# Designing a minibinder against 3-ketoacyl-ACP reductase

This site on bacterial 3-ketoacyl-ACP reductase poses a mixed chemical problem. A strand edge offers backbone hydrogen bonds, the helices beside it expose nonpolar side chains, and charged residues line the rim. A binder has to complement all three with a single fold.

Target sequence: MGNRGQVNYSAAKAGIIGATKALAIELAKRKITVNCIAPGLIDTGMIEMEESALKEAMSMIPMKRMGQAEEVAGLASYLMSDIAGYVTRQVISINGGVMTLTY

Starting binder, 90 residues: DAEARRRLQEFLARQIRELLRALRREPPPPVGTYREDDTGPPLDGADRFMIVAWRVSPDGRPEFTVIRAEDPRELAEARRRFRRLLAEAQ

Predicted starting complex, target first:
Amino acid sequence: MGNRGQVNYSAAKAGIIGATKALAIELAKRKITVNCIAPGLIDTGMIEMEESALKEAMSMIPMKRMGQAEEVAGLASYLMSDIAGYVTRQVISINGGVMTLTY
Amino acid sequence: DAEARRRLQEFLARQIRELLRALRREPPPPVGTYREDDTGPPLDGADRFMIVAWRVSPDGRPEFTVIRAEDPRELAEARRRFRRLLAEAQ
Repeated sequence: MGNRGQVNYSAAKAGIIGATKALAIELAKRKITVNCIAPGLIDTGMIEMEESALKEAMSMIPMKRMGQAEEVAGLASYLMSDIAGYVTRQVISINGGVMTLTY
Repeated sequence: DAEARRRLQEFLARQIRELLRALRREPPPPVGTYREDDTGPPLDGADRFMIVAWRVSPDGRPEFTVIRAEDPRELAEARRRFRRLLAEAQ
């Protein structure tokens, strides 16, 4: 067993994604969609990071910038709309091109 | 309509910003913390969502679950089922 932080992280992450996918299947016939958004580094409008940590994080982002909360909100708003009615059971990264693990 | 959608997007951006700030504070919230706040500006058709916040790595990146239902009772039931599924995964 890893340290407590690693155990909690693994269980919690698997639970959210698993719960999202299971619920999406359960509710698909009722025209209910269930999706997960996984944002990357997002600018919150406050200076909260050390410059060196920020530079390192930025170097890992192909788009070379932080995302904005409005960009994440736009994706969420789309997923809540009627035109997104065929999108369900998805885990959608919005992260400027950062490599992610497949789930 | 366009005005209602704009108000929803502004509300969502505010909620997302607040959540991300909370996840970066010291001490950060525990892994598995989530919010059930779905009170936003009304839309025709009563679209709703649930924001779930998690720490994915040491830098605390969250994941959001979005549930869309046209009927508030169905949304409330979906939220209860989601919470139950999360509890079973613990």

Structures and outcomes alike are computed rather than measured, so read every binding effect as a prediction.

The binder pairs its strand 3 with the target's strand edge and lays helices 1 and 2 on the neighboring surfaces. Each design makes one or two swaps in the current lead, the best binder so far.

## The paired strand and its flanking helices

We begin with V66Q/L86Y. Binder Val66 shares a backbone hydrogen bond with target Asn35 and rests against Ile37, Leu79 and Met80, while binder Leu86 touches target Ile16. With these swaps, predicted binding appears greatly diminished. The model finds no reliable placement for the binder. Burying a polar glutamine is a plausible cost, but the bulky tyrosine may contribute.

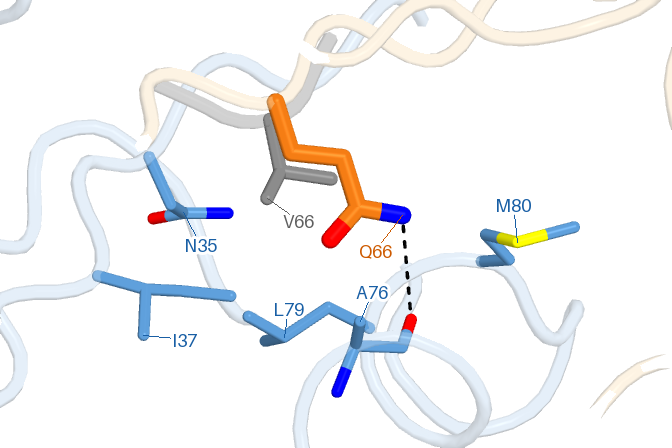
V66Q near target Asn35, Ile37, Leu79 and Met80, with the old side chain gray, the new one orange and target residues blue. Dashes in these pictures mark polar contacts in a single prediction; the text follows the consensus of the predictions, so the two can differ.

In L12Q/R55L, binder Leu12 starts out against target Ala73, Ala76, Ser77 and Met80, and binder Arg55 has no lasting contact. Against the target, this variant is predicted to perform far worse than the current lead. Gln12 hydrogen-bonds to target Ser77 but gives up the leucine's packing, probably a poor trade, although Leu55 may share the blame.

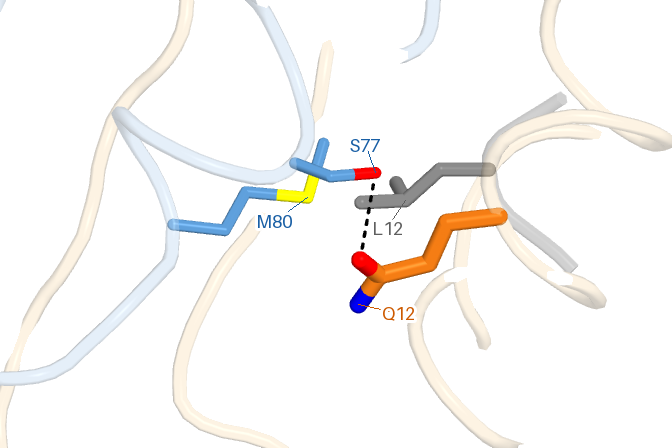
L12Q beside target Ser77 and Met80, with the old binder laid onto the new pose.

E77D/F82E alters helix 2, where Glu77 grazes target Arg30 and Phe82 covers target Ala19 and Leu23. The variant is expected to bind less tightly than the current lead. Asp77 forms a salt bridge with Arg30, while Glu82 keeps only Leu23. Placing a carboxylate on a nonpolar patch may cost more than the bridge returns.

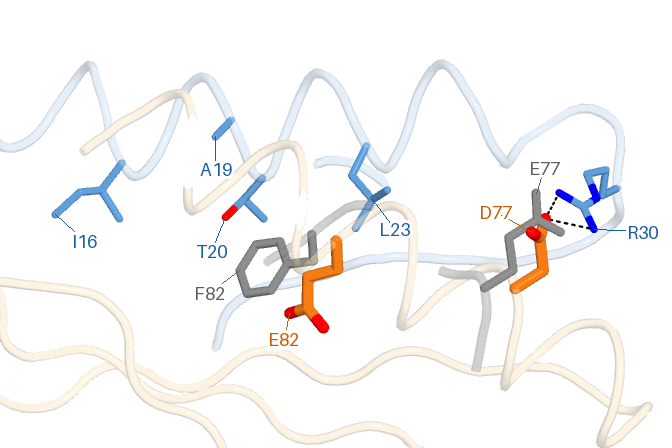
F82E and E77D with target Ala19, Leu23 and Arg30.

A78Y enlarges a helix 2 alanine that just reaches target Leu23 and Leu27. As a variant of the current lead, it is a weaker predicted binder. Tyr78 lies against target Leu27, Arg30 and Ile32 and hydrogen-bonds to Arg30, yet binder Leu8 and Ala13 lose contacts. The ring may shift the whole binder, so a local gain needs checking against the entire interface.

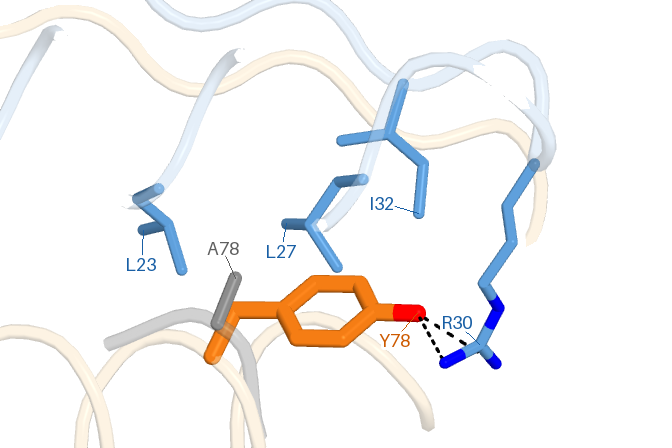
A78Y among target Leu23, Leu27, Arg30 and Ile32.

I67P/E74K replaces binder Ile67, which touches target Val34, and binder Glu74, which contacts target Ile32 and forms a salt bridge with Arg30. In their presence, modeled binding appears sharply diminished, and no dependable pose emerges. Proline could distort strand 3, and lysine could repel Arg30, but the effects cannot be separated.

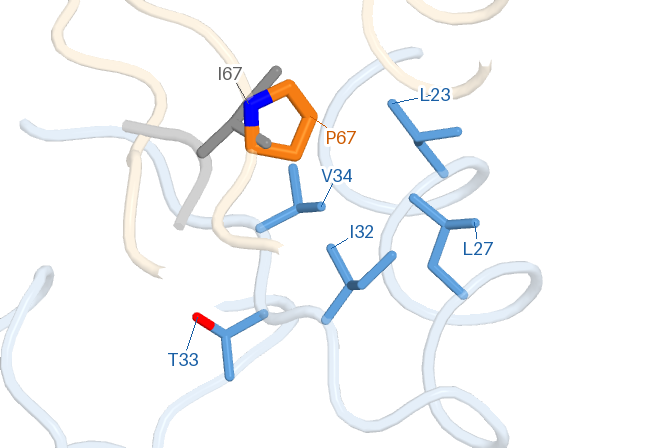
I67P near target Ile32, Thr33 and Val34.

## The binder's sheet and adjoining loops

In R61E/E63L, loop residue Arg61 skims target Pro39, Gly40 and Val98, while Glu63 on strand 3 touches target Cys36 and pairs with Lys13. This variant performs better than the current lead in the prediction, and both swaps carry forward. Leu63 meets target Ile16, Ile17 and Ala38, and Glu61 has no stable partner here. Nonpolar burial probably outweighs the lost salt bridge, though neither swap is tested alone.

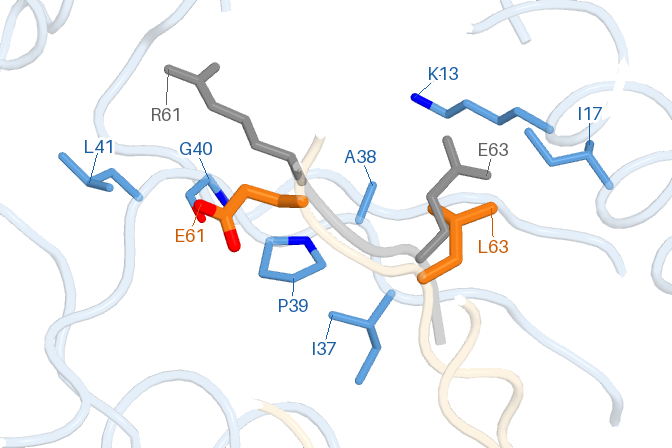
E63L and R61E with target Lys13, Ile17, Ala38 and Pro39.

D37I/V56L changes two binder loop residues: Asp37 has no persistent contact, and Val56 leans on target Lys13. The variant is expected to bind more tightly and becomes the current lead. Neither new side chain holds a steady contact, while binder Thr39 and Arg48 replace Phe49 and Ile51 against target Met80. The contacts do not clearly explain the gain.

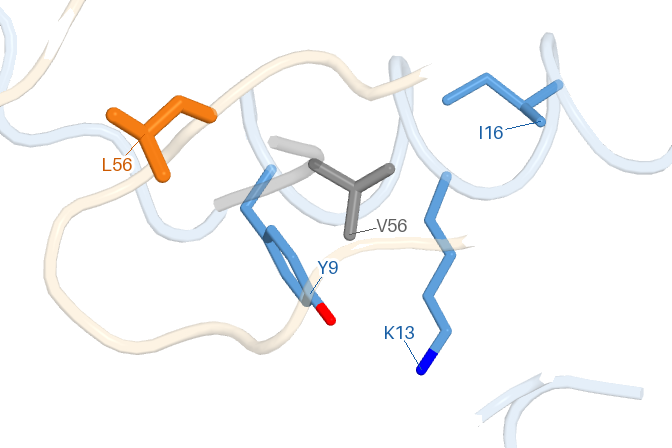
V56L near target Tyr9, Lys13 and Ile16.

F49A removes a strand 2 ring that now only brushes target Met80. As a variant of the current lead, it is predicted to be about equally effective and is not kept. Ala49 makes no regular contact, suggesting that the ring contributes little in this pose.

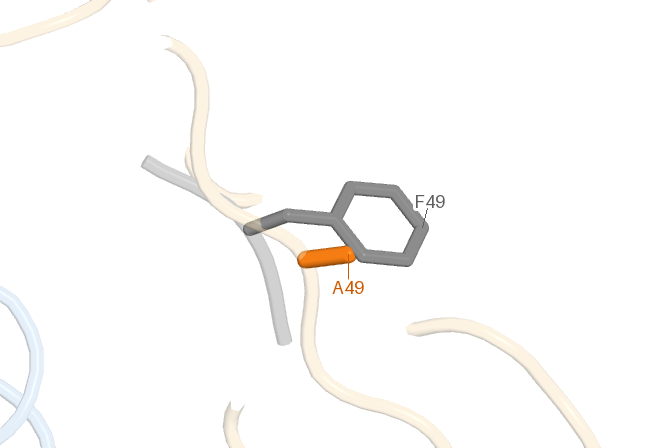
F49A, with no target residue close enough to be drawn.

## The helix faces and the strand between them

Q9E adds a charge where helix 1 residue Gln9 meets target Ser77. In its presence, computed binding appears essentially unaffected, and the lead stays. Glu9 keeps the contact and adds a hydrogen bond to Ser77, which may merely replace one to water.

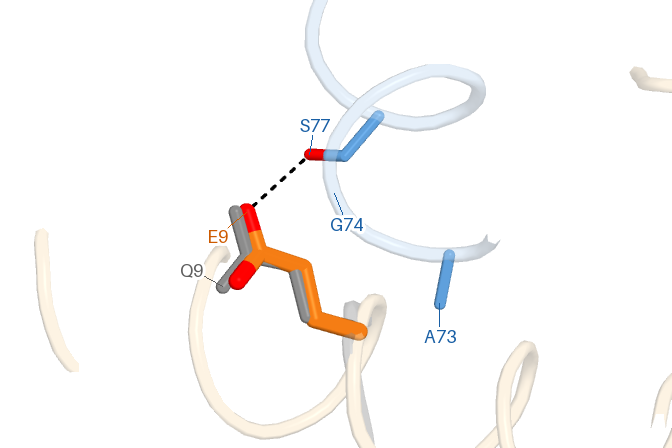
Q9E beside target Ala73, Gly74 and Ser77.

L12P/V66P changes binder Leu12, on the target helix from Ala73 to Met80, and binder Val66, against target Asn35, Ile37, Leu79 and Met80. The variant is predicted to perform far worse than the current lead. Pro12 hardly reaches the target. Pro66 retains its packing and a backbone bond to Asn35, but binder Thr65 loses its hydrogen bond to target Thr20. Proline lacks an amide hydrogen and could strain either helix or strand.

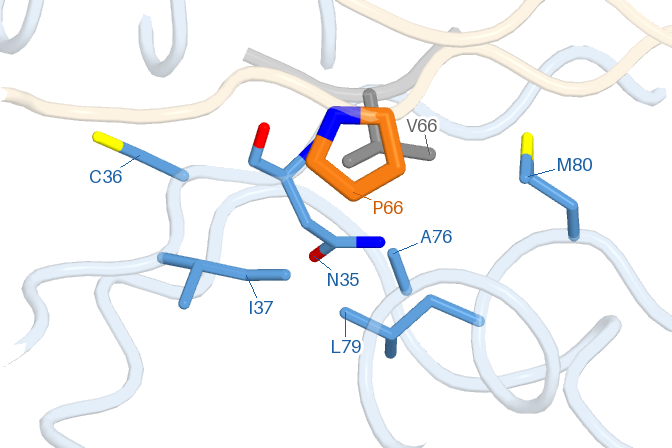
V66P with target Asn35, Ile37, Leu79 and Met80.

In R48L/L85M, loop residue Arg48 touches target Met80, and Leu85 on helix 2 covers target Ala19 and Leu23. By prediction, the variant should bind about as well as the current lead, which is retained. Both new side chains preserve those contacts, and Met85 adds target Ala22. These positions seem to accept alternative nonpolar groups.

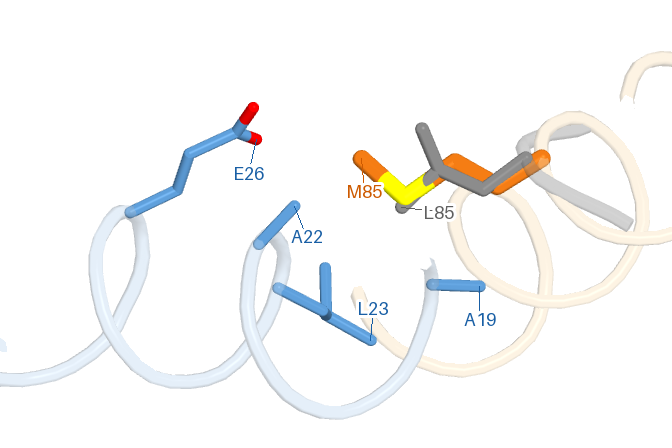
L85M near target Ala19, Ala22, Leu23 and Glu26.

F64Y/I67E alters strand 3. Phe64 bonds to the backbone of target Ile37 and rests on Pro39, while binder Ile67 touches target Val34. This variant of the current lead is a far weaker binder in the model. Those contacts persist, and Tyr64 adds packing with target Ile37 and Val72. Stripping water from the new hydroxyl, the carboxylate or both may be the hidden cost.

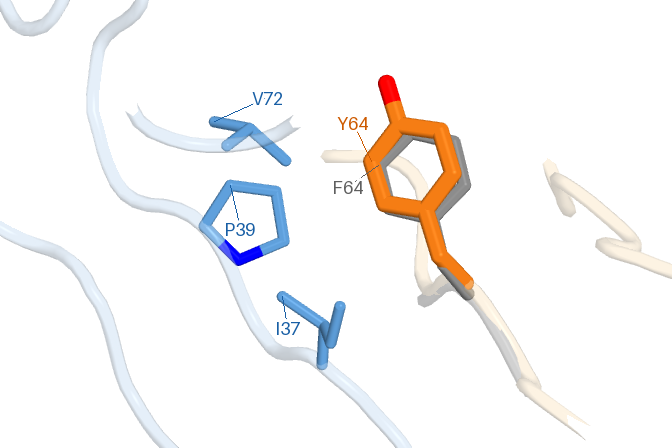
F64Y among target Ile37, Pro39 and Val72.

L12Q now comes alone, replacing the leucine seated on target Ala73, Ala76, Ser77 and Met80. With this swap, predicted binding appears diminished. Gln12 makes only glancing contact. The isolated change supports the inference that this patch prefers a nonpolar side chain.

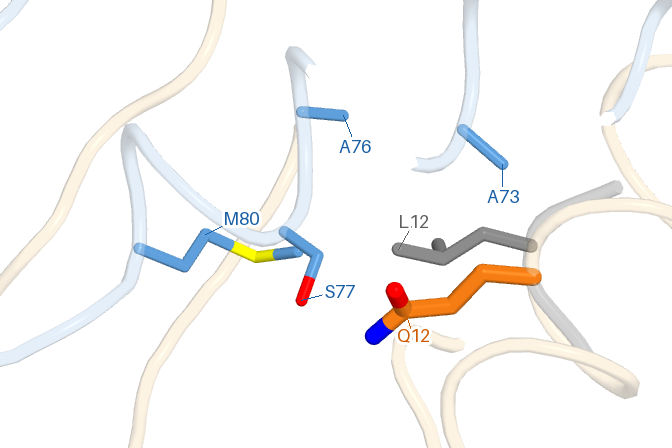
L12Q facing target Ala73, Ala76, Ser77 and Met80.

## The polar rim and the ends of strand 3

In R21K/L63M, Arg21 on helix 1 contacts target Thr44 and Met46 and hydrogen-bonds to the Thr44 backbone. Binder Leu63 sits among target Lys13, Ile16, Ile17, Cys36 and Ala38. The variant is computed to perform on par with the current lead and is not adopted. Lys21 loses the hydrogen bond and Met63 loses Lys13, but the remaining packing apparently suffices.

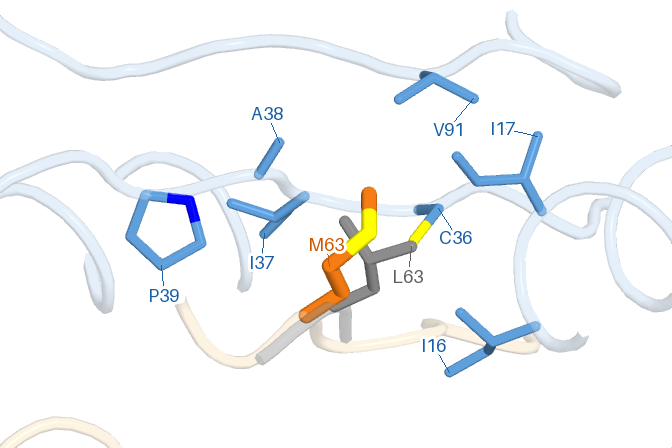
L63M with target Ile16, Ile17, Cys36 and Ala38.

R17H/R68Q replaces two binder arginines. Arg17 touches target Thr44 and Ala69 and pairs with Glu70. Arg68 hydrogen-bonds to the target backbone at Thr33, Met80 and Ser81 and pairs with Asp82. The variant is expected to bind about as well as the current lead, which stands. Both salt bridges disappear, but His17 bonds to the Thr44 backbone, and Gln68 keeps the Thr33 bond and Met80 packing. Such rim charges may add little net attraction in water.

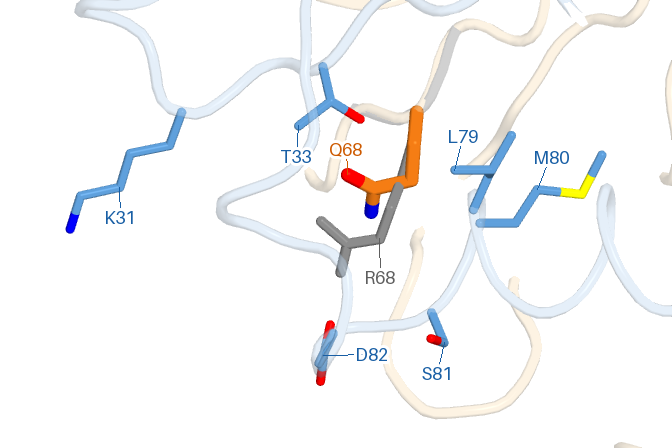
R68Q near target Thr33, Met80, Ser81 and Asp82.

P62V changes a proline at the start of strand 3 that lightly touches target Ile37 and Pro39. The variant is a stronger predicted binder and becomes the current lead. Val62 itself only skims target Ile37, Ala38 and Pro39. Elsewhere, binder Arg24 bonds to the backbone of target Gly40, and binder Leu8 and Phe49 replace Thr39 and Arg48 on target Met80. Valine favors strand geometry, so the benefit may lie in how the backbone settles.

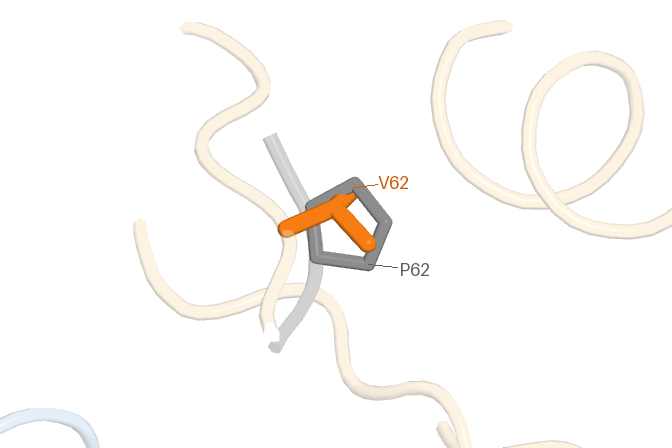
P62V, with no target residue near enough to be shown.

## Around target Ser77 and Pro39

Q9E/D59S changes binder Gln9, against target Ser77, and binder Asp59, a loop residue without a steady partner. With these swaps, modeled binding appears about the same, and neither is kept. Glu9 again hydrogen-bonds to Ser77 and also touches target Gly74, while Ser59 stays free. The added bond again seems to bring little.

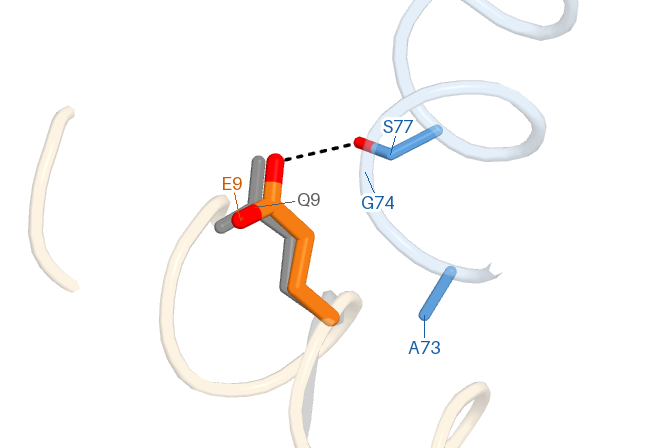
Q9E with target Ala73, Gly74 and Ser77.

F64W enlarges binder Phe64, which lies against target Ile37 and Pro39 and shares a backbone bond with Ile37. The variant is predicted to perform far worse than the current lead. Trp64 keeps the same partners, but binder Leu8 and Ile51 leave target Met80, and binder Arg24 moves from target Gly40 to Ile42. The larger ring may force a less favorable seating.

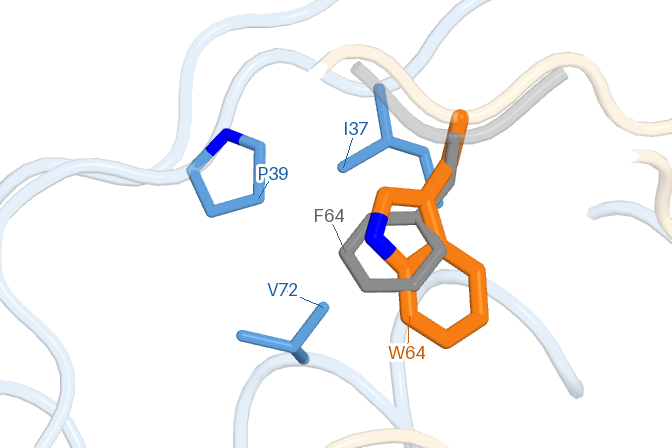
F64W among target Ile37, Pro39 and Val72.

D47N/F64W combines that swap over target Ile37 and Pro39 with one at binder Asp47, a loop residue lacking stable contact. The variant is expected to bind far less tightly than the current lead. Asn47 finds no partner, Trp64 keeps the phenylalanine's contacts, and binder Arg24 again loses target Gly40. Given its effect alone, tryptophan is the likely cause.

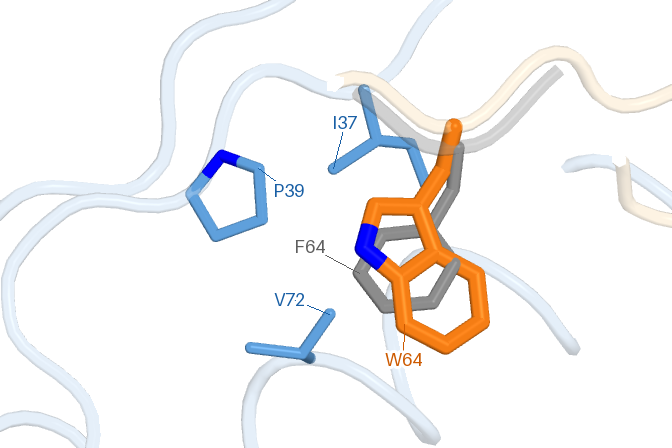
F64W beside target Ile37, Pro39 and Val72.

## The whole interface

The best design overall carries D37I/V56L/R61E/P62V/E63L. It is predicted to bind far better than the starting binder, and its interface is modeled with confidence. In this model, binder Leu56 touches target Lys13, while binder Glu61 forms a salt bridge with that lysine and a hydrogen bond to target Tyr103.

Final sequence: DAEARRRLQEFLARQIRELLRALRREPPPPVGTYREIDTGPPLDGADRFMIVAWRLSPDGEVLFTVIRAEDPRELAEARRRFRRLLAEAQ

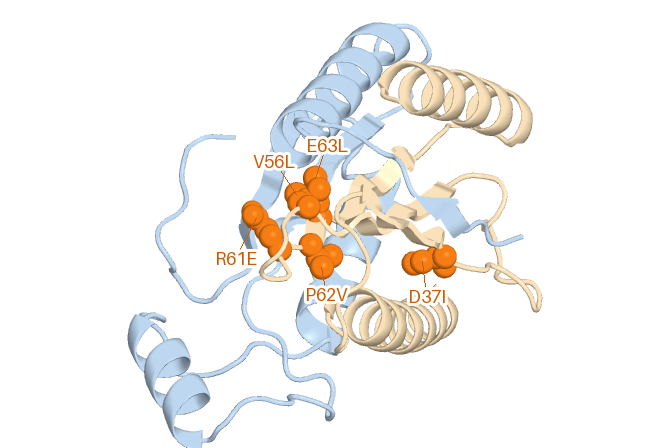
The final complex, with the target pale blue, the binder pale orange and side chains that differ from the start as orange spheres.

The predictions favor a binder whose positions 64, 66 and 68 pair with the backbone of target Ile37, Asn35 and Thr33. Along that strand they favor valine over proline at 62, leucine or methionine at 63, and phenylalanine over tryptophan at 64. On helix 1, they favor leucine at 12 against the target patch from Ala73 to Met80. Nonpolar binder residues Val66, Ile67 and Phe82 also look worth keeping, though that evidence comes from paired swaps.

The rim is more permissive, with the swaps tried at binder positions 9, 17, 21, 48, 68 and 85 leaving predicted binding about level. What the predictions disfavor is extra bulk at 64 or 78, and designs that put proline within helix 1 or the paired stretch of strand 3, or polar groups on the target's nonpolar patches.